Redesigning a minibinder against an Escherichia coli RHS repeat domain-containing protein

Target sequence: HTDSGEQYRLAWNLAARRLCVTDGLGRTRYHQWDAQNQVTAYRDEAGQVMTFRWSDEERLLLGITDAQGGRWRYVYDRQGHITETHDPMGRVSQTQWHPVWHEPETEVDAGGNSWRCEYDERGNLLAV

Starting minibinder, 63 residues: RERMLASILTLFRVARRQGRISRETLRKAKRALEEAIDLPDREYYMVADRGLRYIHENWQAFR

In silico complex, binder last:
């Protein structure tokens, strides 16, 4: 079958820990995985690649590199919540987390603009 | 199996935090990924593929 039909073919390269998805037009996408089965890269049909970096033991996303080489980096608290996001230009935004509901409480962007999320006693969002 | 989907779900949560996807999109993605755990291998990997493709497309579209 050589016609342009929507069929997907899945092929694992176990040694490389790579999954190749081929569509009905012969175009391929790639998923790269690490030994802990966490995704480390995705390549689309156009060759655009995103990569993902993870902590060794805590399974926390440490960074993302987009297809244009832009890099995001994430800093965490002891509970595994993101407290800082560093964008590709070095701008830093900060998040403070609600101690009980584990939801964002305050966001501060790189320009110092802040946003406050308020929650009721049941954890329902009241205001942003 | 669960680790692979958990890593993808983490990407959706980060995308939500950065405003790249809606809360509803995150909720739908979480449901779909959790339900994929019980699917046959082919369908399981196709759900994972769709999730990663969505993240990739929405990462590119933001700014």
């Amino acid at each position: 079958h050589t016609d342009s039909g929507e069929q997907y073919r899945l092929a694992w390269n176990l040694a490389a820990r790579r999954l190749c998805v081929t569509d009905g037009l012969g175009r391929t996408r790639y998923h790269q995985w690490d030994a802990q089965n966490q995704v480390t890269a995705y390549r689309d049909e156009a060759g655009q690649v995103m990569t993902f970096r993870w902590s060794d033991e805590e399974r926390l996303l440490l960074g993302i590199t987009d297809a244009q080489g832009g890099r995001w980096r994430y800093v965490y608290d002891r509970q595994g919540h993101i407290t800082e996001t560093h964008d590709p230009m070095g701008r830093v935004s900060q998040t403070q987390w609600h101690p009980v509901w584990h939801e964002p409480e305050t966001e501060v962007d790189a320009g110092g603009n802040s946003w406050r999320c308020e929650y009721d006693e049941r954890g329902n969002l009241l205001a942003v | 199996r669960e680790r692979m989907l958990a890593s993808i779900l983490t990407l959706f949560r980060v995308a939500r935090r950065q405003g790249r996807i809606s809360r509803e999109t995150l909720r739908k993605a979480k449901r779909a990924l959790e339900e994929a755990i019980d699917l046959p291998d082919r369908e399981y990997y196709m759900v994972a593929d769709r999730g990663l493709r969505y993240i990739h497309e929405n990462w590119q579209a933001f700014r």

The site on this RHS repeat protein lay mostly across beta strands. Binder helix 1 rested against target residues including Trp33, Val39, Trp54, Leu61 and Tyr74, while helix 3 ran from target Tyr8 and Leu10 past His31 and Tyr42 to Met50 and Trp72. All structures and binding effects here came from computation, not measurement. Each mutant was made from the running best, initially the starting design, and every change refers to a binder position.

1. H56S replaced a helix 3 histidine that touched target Tyr42, Asp44, Gln48 and Met50 and hydrogen-bonded to Asp44. The short version: predicted binding was about the same, so the starting design stayed. Serine kept only the Tyr42 contact, suggesting that the histidine's other interactions brought little net benefit in this design.

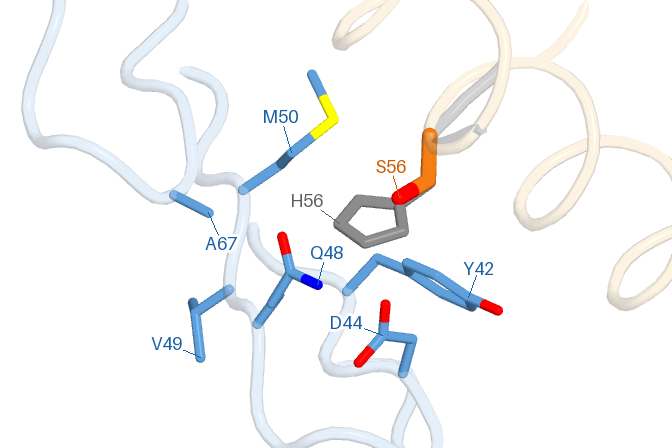
H56S, with the old side chain in gray, the new one in orange, and target residues including Tyr42, Asp44, Gln48 and Met50 in blue. In every panel, a dashed line is a polar contact in that particular model; some don't hold up in repeat predictions, and the text doesn't count them.

2. R53S removed a helix 3 arginine that sat near another positive charge, target Arg29. Versus the running best, the mutant was predicted to bind about equally well and was not kept. Serine only grazed target Tyr42. Relieving repulsion can help, but this pair of charges may have cost little to begin with.

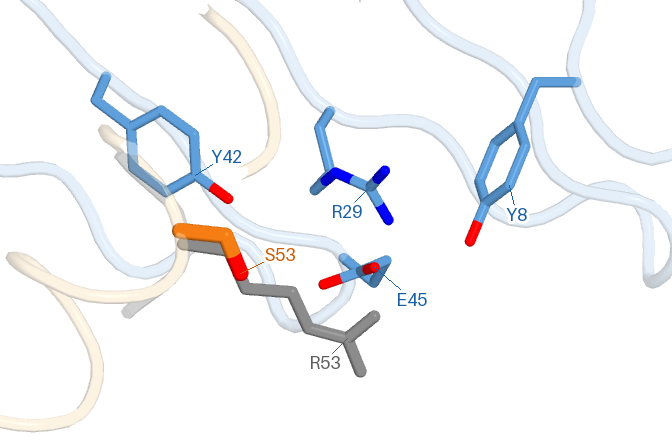
R53S beside target Tyr8, Arg29, Tyr42 and Glu45.

3. V14F enlarged a helix 1 valine that rested on target Leu61 and Tyr74. Modelled binding was essentially unaffected, and valine stayed. The phenyl ring kept both contacts and reached target Ile82, while binder Gln18 met target Trp72, but the added contact brought no evident gain.

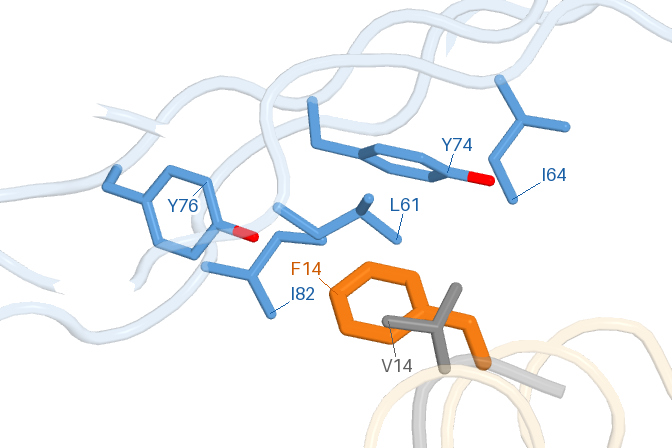
V14F among target Leu61, Ile64, Tyr74, Tyr76 and Ile82.

4. Q18N+R63S shortened a helix 1 glutamine that hydrogen-bonded to target Tyr74 and replaced the terminal arginine, which had no lasting target contact. Against the running best, the pair was predicted to leave binding much as it was, and neither change was retained. Asparagine preserved the hydrogen bond, so the shorter amide apparently sufficed. Elsewhere, binder Asp49 lost contact with target Val21.

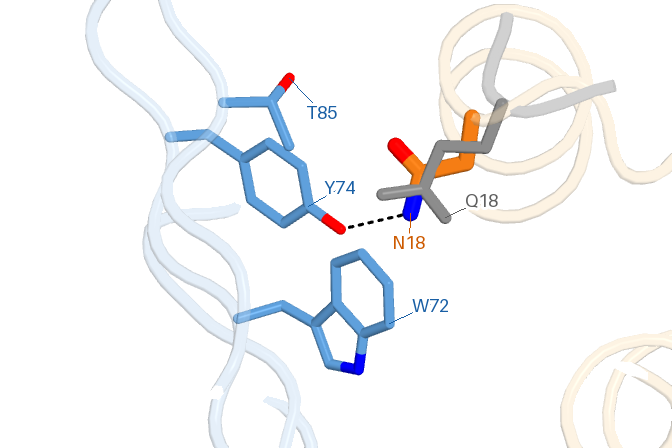
Q18N near target Trp72, Tyr74 and Thr85.

5. R23E reversed the charge of a helix 2 residue that just brushed target Leu125. In our computational screen, it was predicted to leave binding about unchanged and was set aside. Glutamate found no consistent partner, probably because this position lay at the margin of the interface.

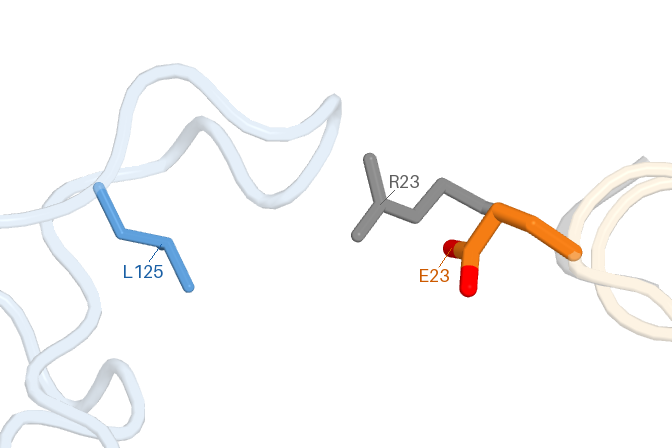
R23E with target Leu125.

6. E2R+M4L altered two helix 1 residues. Glu2 had no regular target contact, whereas Met4 touched target Trp12, Trp33 and Asn37 and shared a backbone hydrogen bond with Asn37. The short version: better predicted binding, making this the running best. Leu4 kept the backbone bond and lay against target Trp33 and Val39, while Arg2 remained unengaged. Binder Gln18, Asp41 and Leu52 gained contacts with target Trp72, Trp12 and Phe52, respectively, and binder Ile8 left Trp33. Leucine may have seated the helices better, but neither change was tested alone.

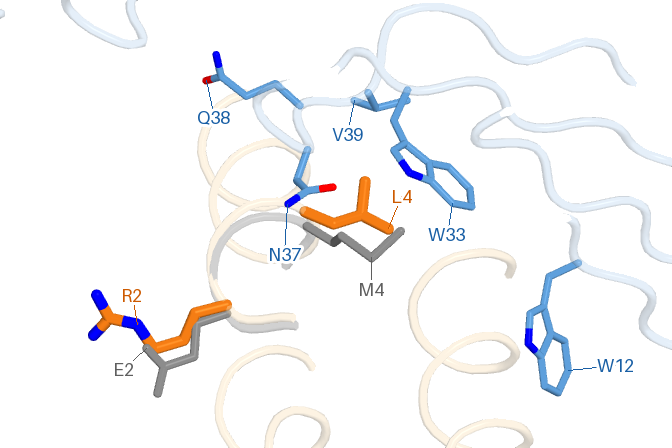
E2R+M4L, with target Trp12, Trp33, Asn37, Gln38 and Val39.

7. I55Y replaced a helix 3 isoleucine that made no sustained contact with the target. Versus the running best, the mutant was predicted to bind far better and took its place. Tyrosine reached target Met50, plausibly covering exposed nonpolar surface, and aromatic rings pair well with methionine's sulfur. Binder Ile8 also met target Val39. Binder Gln18 switched its hydrogen bond from target Tyr74 to Thr85 and left Trp72, while binder His56 traded a bond to the target's Gln48 backbone for one to Asp44. These adjustments may have contributed.

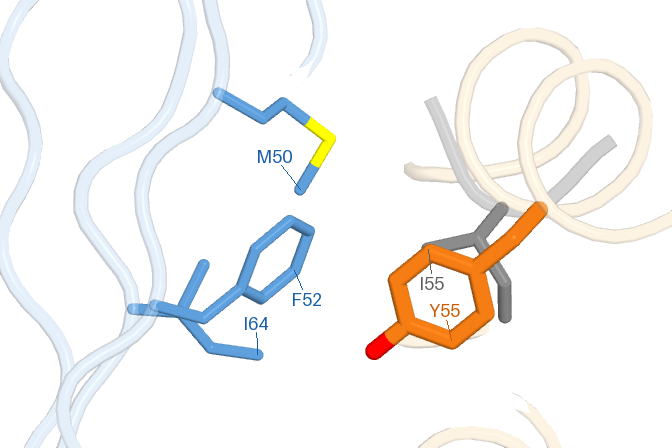
I55Y beside target Met50, Phe52 and Ile64.

8. Q18T+A61P changed Gln18, which now touched target Tyr74 and Ile82 and hydrogen-bonded to Thr85, and Ala61, which had no regular partner at the end of helix 3. Against the running best, the pair was predicted to give an equivalent binder and was not adopted. Thr18 touched Tyr74 and Thr85 without the hydrogen bond, and Pro61 skimmed target Asp66, Gln68 and Trp72. Gains such as binder Tyr55 meeting target Phe52 may have offset losses such as binder Trp59's hydrogen bond to Asp66.

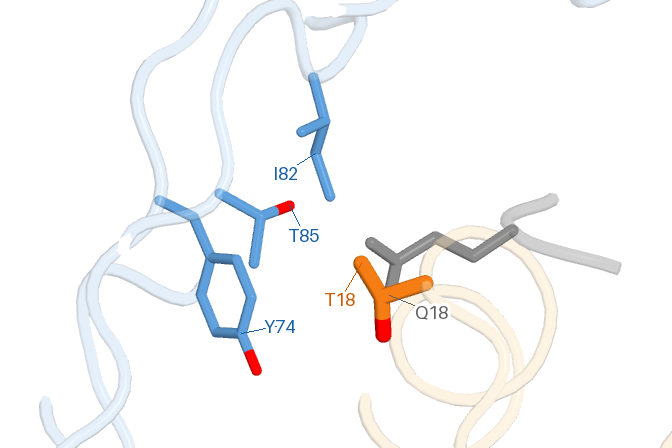
Q18T near target Tyr74, Ile82 and Thr85.

9. Y55R put arginine in place of the tyrosine lying on target Met50. In our screen, it was predicted to weaken binding greatly and was discarded. The binder adopted a different pose, with Arg55 only glancing off target Leu10. A flexible, charged side chain probably could not replace the ring on that nonpolar patch.

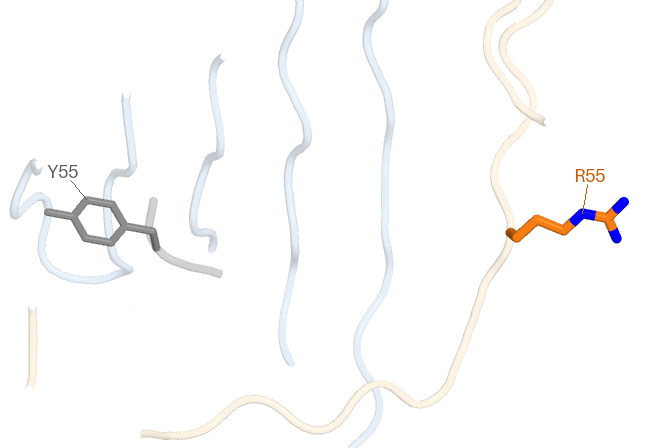
Y55R, with the old binder laid onto the new pose and no target residue close enough to draw.

10. V14L lengthened the helix 1 valine, which by now contacted target Leu61, Tyr74 and Ile82. In short, predicted binding was worse, so valine remained. Leucine kept Tyr74 and Ile82 but lost Leu61. Since the larger phenylalanine had kept Leu61 and been tolerated in the starting design, shape seemed more important than size.

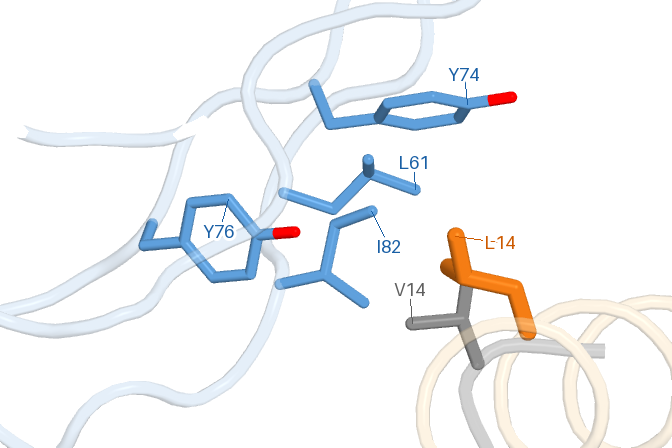
V14L among target Leu61, Tyr74, Tyr76 and Ile82.

11. A61P, this time alone, replaced the helix 3 alanine that lacked a stable target contact. Versus the running best, it was predicted to bind worse and was dropped. Proline touched target Gln68, and contacts shifted elsewhere: binder Tyr55 replaced binder Leu52 against target Phe52, and binder Gln18's hydrogen bond returned from target Thr85 to Tyr74. Proline lacks a backbone amide hydrogen and may have distorted the helix end, a cost that Q18T apparently offset in mutant 8.

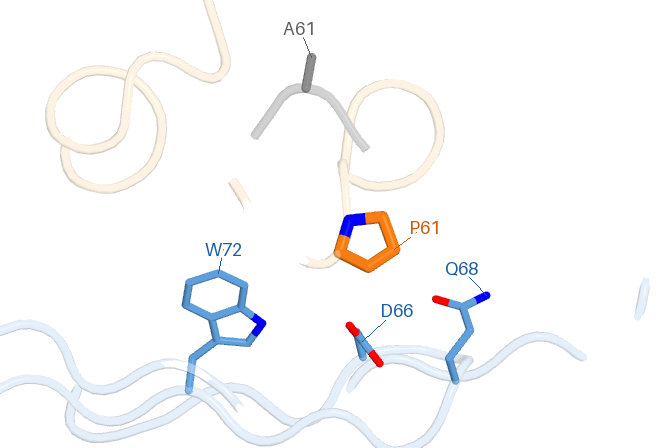
A61P near target Asp66, Gln68 and Trp72, with the old binder laid onto the new pose.

12. S7E+M46V changed both contacting helices. Ser7 touched target Gln38 and Trp54 and hydrogen-bonded to the Val39 backbone, while Met46 lay on target Tyr8 and Leu10. Computed binding suffered badly, and the pair was rejected. Glu7 kept its packing but lost the hydrogen bond, Val46 no longer reached Leu10, and binder Leu4 lost its backbone bond to target Asn37. Either a bulky charge near the target backbone or the shortened nonpolar side chain could have been responsible.

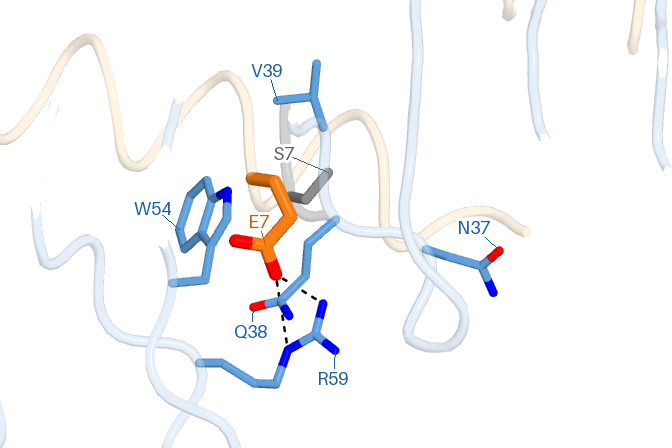
S7E beside target Asn37, Gln38, Val39, Trp54 and Arg59.

13. L52M exchanged a helix 3 leucine nestled against target His31, Tyr42 and Phe52. Against the running best, it was predicted to make a comparable binder, and leucine stayed. Methionine held those contacts and added target Val39, suggesting that either medium-sized nonpolar side chain suited this spot.

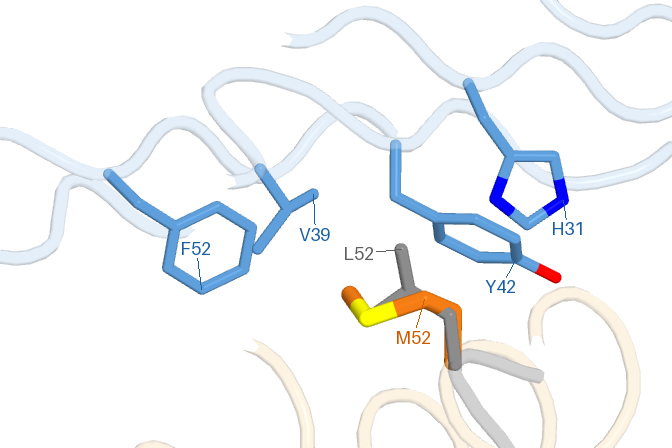
L52M among target His31, Val39, Tyr42 and Phe52.

14. H56L replaced the histidine that touched target Tyr42, Asp44, Gln48 and Met50 and hydrogen-bonded to Asp44. Our screen predicted much weaker binding, so histidine was retained. Leucine kept the same neighbors without the bond, and binder Leu4 and Asp41 lost target Trp33 and Trp12, respectively. Serine had given up that bond harmlessly in the starting design, so its loss alone seemed an insufficient explanation. Leucine may have shielded Asp44's charge from water, whereas the small, polar serine left it accessible.

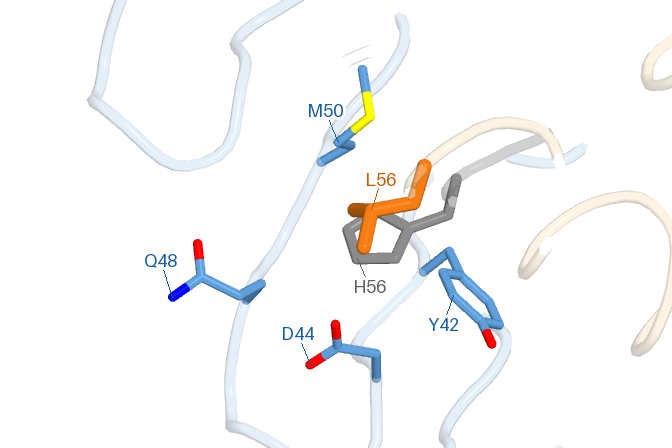
H56L beside target Tyr42, Asp44, Gln48 and Met50.

15. L4R+G51A changed Leu4, which touched target Trp33 and Val39 and shared a backbone bond with Asn37, and Gly51, a helix 3 residue without a persistent target contact. The short version: far worse predicted binding, and neither change was kept. Arg4 retained the backbone bond, touched target Trp12, Trp33 and Asn37, and added a hydrogen bond to Asn37, but left Val39. Ala51 gained no partner. Charge on a nonpolar patch may have been costly, though an effect of alanine within the binder could not be excluded.

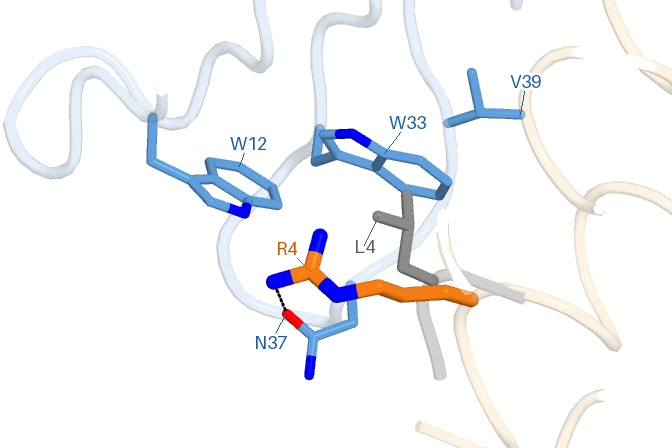
L4R near target Trp12, Trp33, Asn37 and Val39.

16. R1L replaced the binder's first residue, which lightly touched target Asn37. Versus the running best, it was expected to bind about as well and was not carried forward. Leu1 hydrogen-bonded to Asn37 through its backbone, so the side chain probably mattered little.

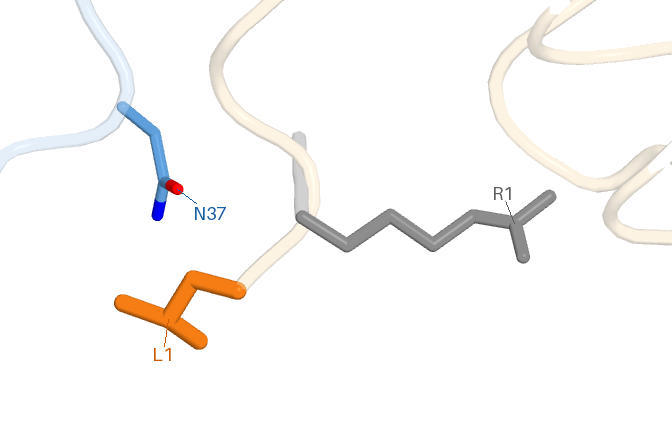
R1L with target Asn37.

17. L11F+M46E changed helix 1's Leu11, which lay against target Phe52, Trp54 and Leu61, and helix 3's Met46, which covered target Tyr8 and Leu10. Modelled binding suffered greatly, and the running best stood. Phe11 kept the leucine's contacts and added target Val39. Glu46 touched and hydrogen-bonded to Tyr8 but lost Leu10, while binder Arg42 lost its bond to the Tyr8 backbone. Losing Leu10 echoed mutant 12 and hinted that methionine mattered, but crowding by Phe11 was also possible.

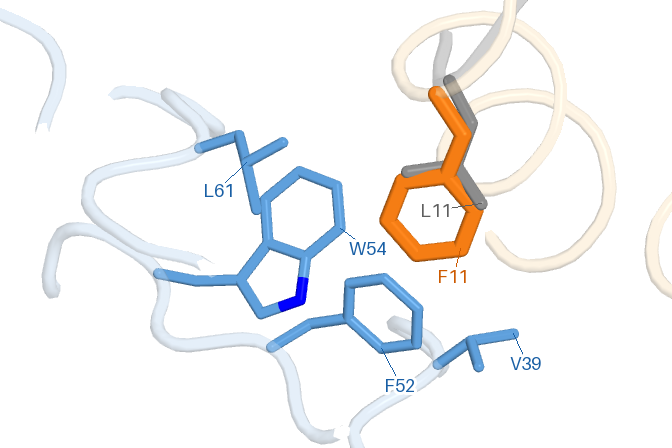
L11F among target Val39, Phe52, Trp54 and Leu61.

The overall best was mutant 7, carrying E2R+M4L+I55Y. It had a confidently modelled interface and was predicted to bind far better than the starting design.

Final sequence: RRRLLASILTLFRVARRQGRISRETLRKAKRALEEAIDLPDREYYMVADRGLRYYHENWQAFR

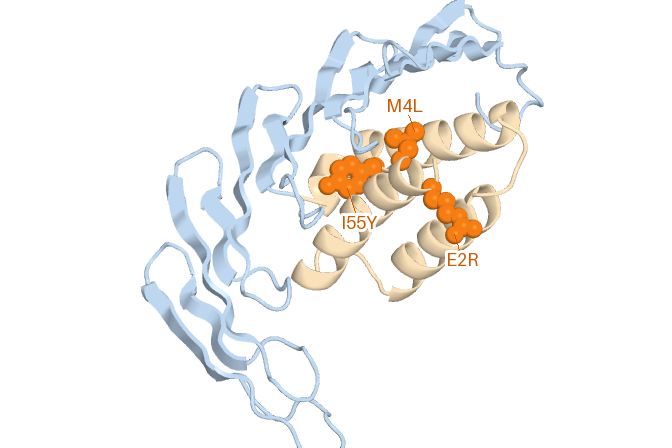
The whole final complex, with the target in pale blue, the binder in pale orange and the side chains changed by E2R+M4L+I55Y as orange spheres.

The predictions favored two helices covering the target's nonpolar strand surface. The clearest preference was for tyrosine at binder position 55, against target Met50. Leucine at position 4, against target Trp33 and Val39, was favored in company with binder Arg2. Position 52 accepted leucine or methionine, and position 14 did best with side chains that reached target Leu61. Binder Leu11, Tyr45, Met46 and Trp59 supplied further packing, though none was tested alone.

The favored design also placed polar partners against the target's polar groups: binder Ser7 at the Val39 backbone, binder Asp49 at Arg29 and His31, and binder His56 at Asp44, where serine had been tolerated earlier. Binder positions 1, 18, 23, 53 and 63 accepted the changes tried without predicted gain.

The predictions argued against arginine at binder position 55, leucine at 14 or 56, and proline alone at 61. Less certainly, because the changes came in pairs, they disfavored a charge at 4 or 7 and replacing Met46 with a residue that no longer reached target Leu10. Above all, they favored well-fitted nonpolar and aromatic side chains over nonpolar patches, with polar ones beside the target's charges and exposed backbone.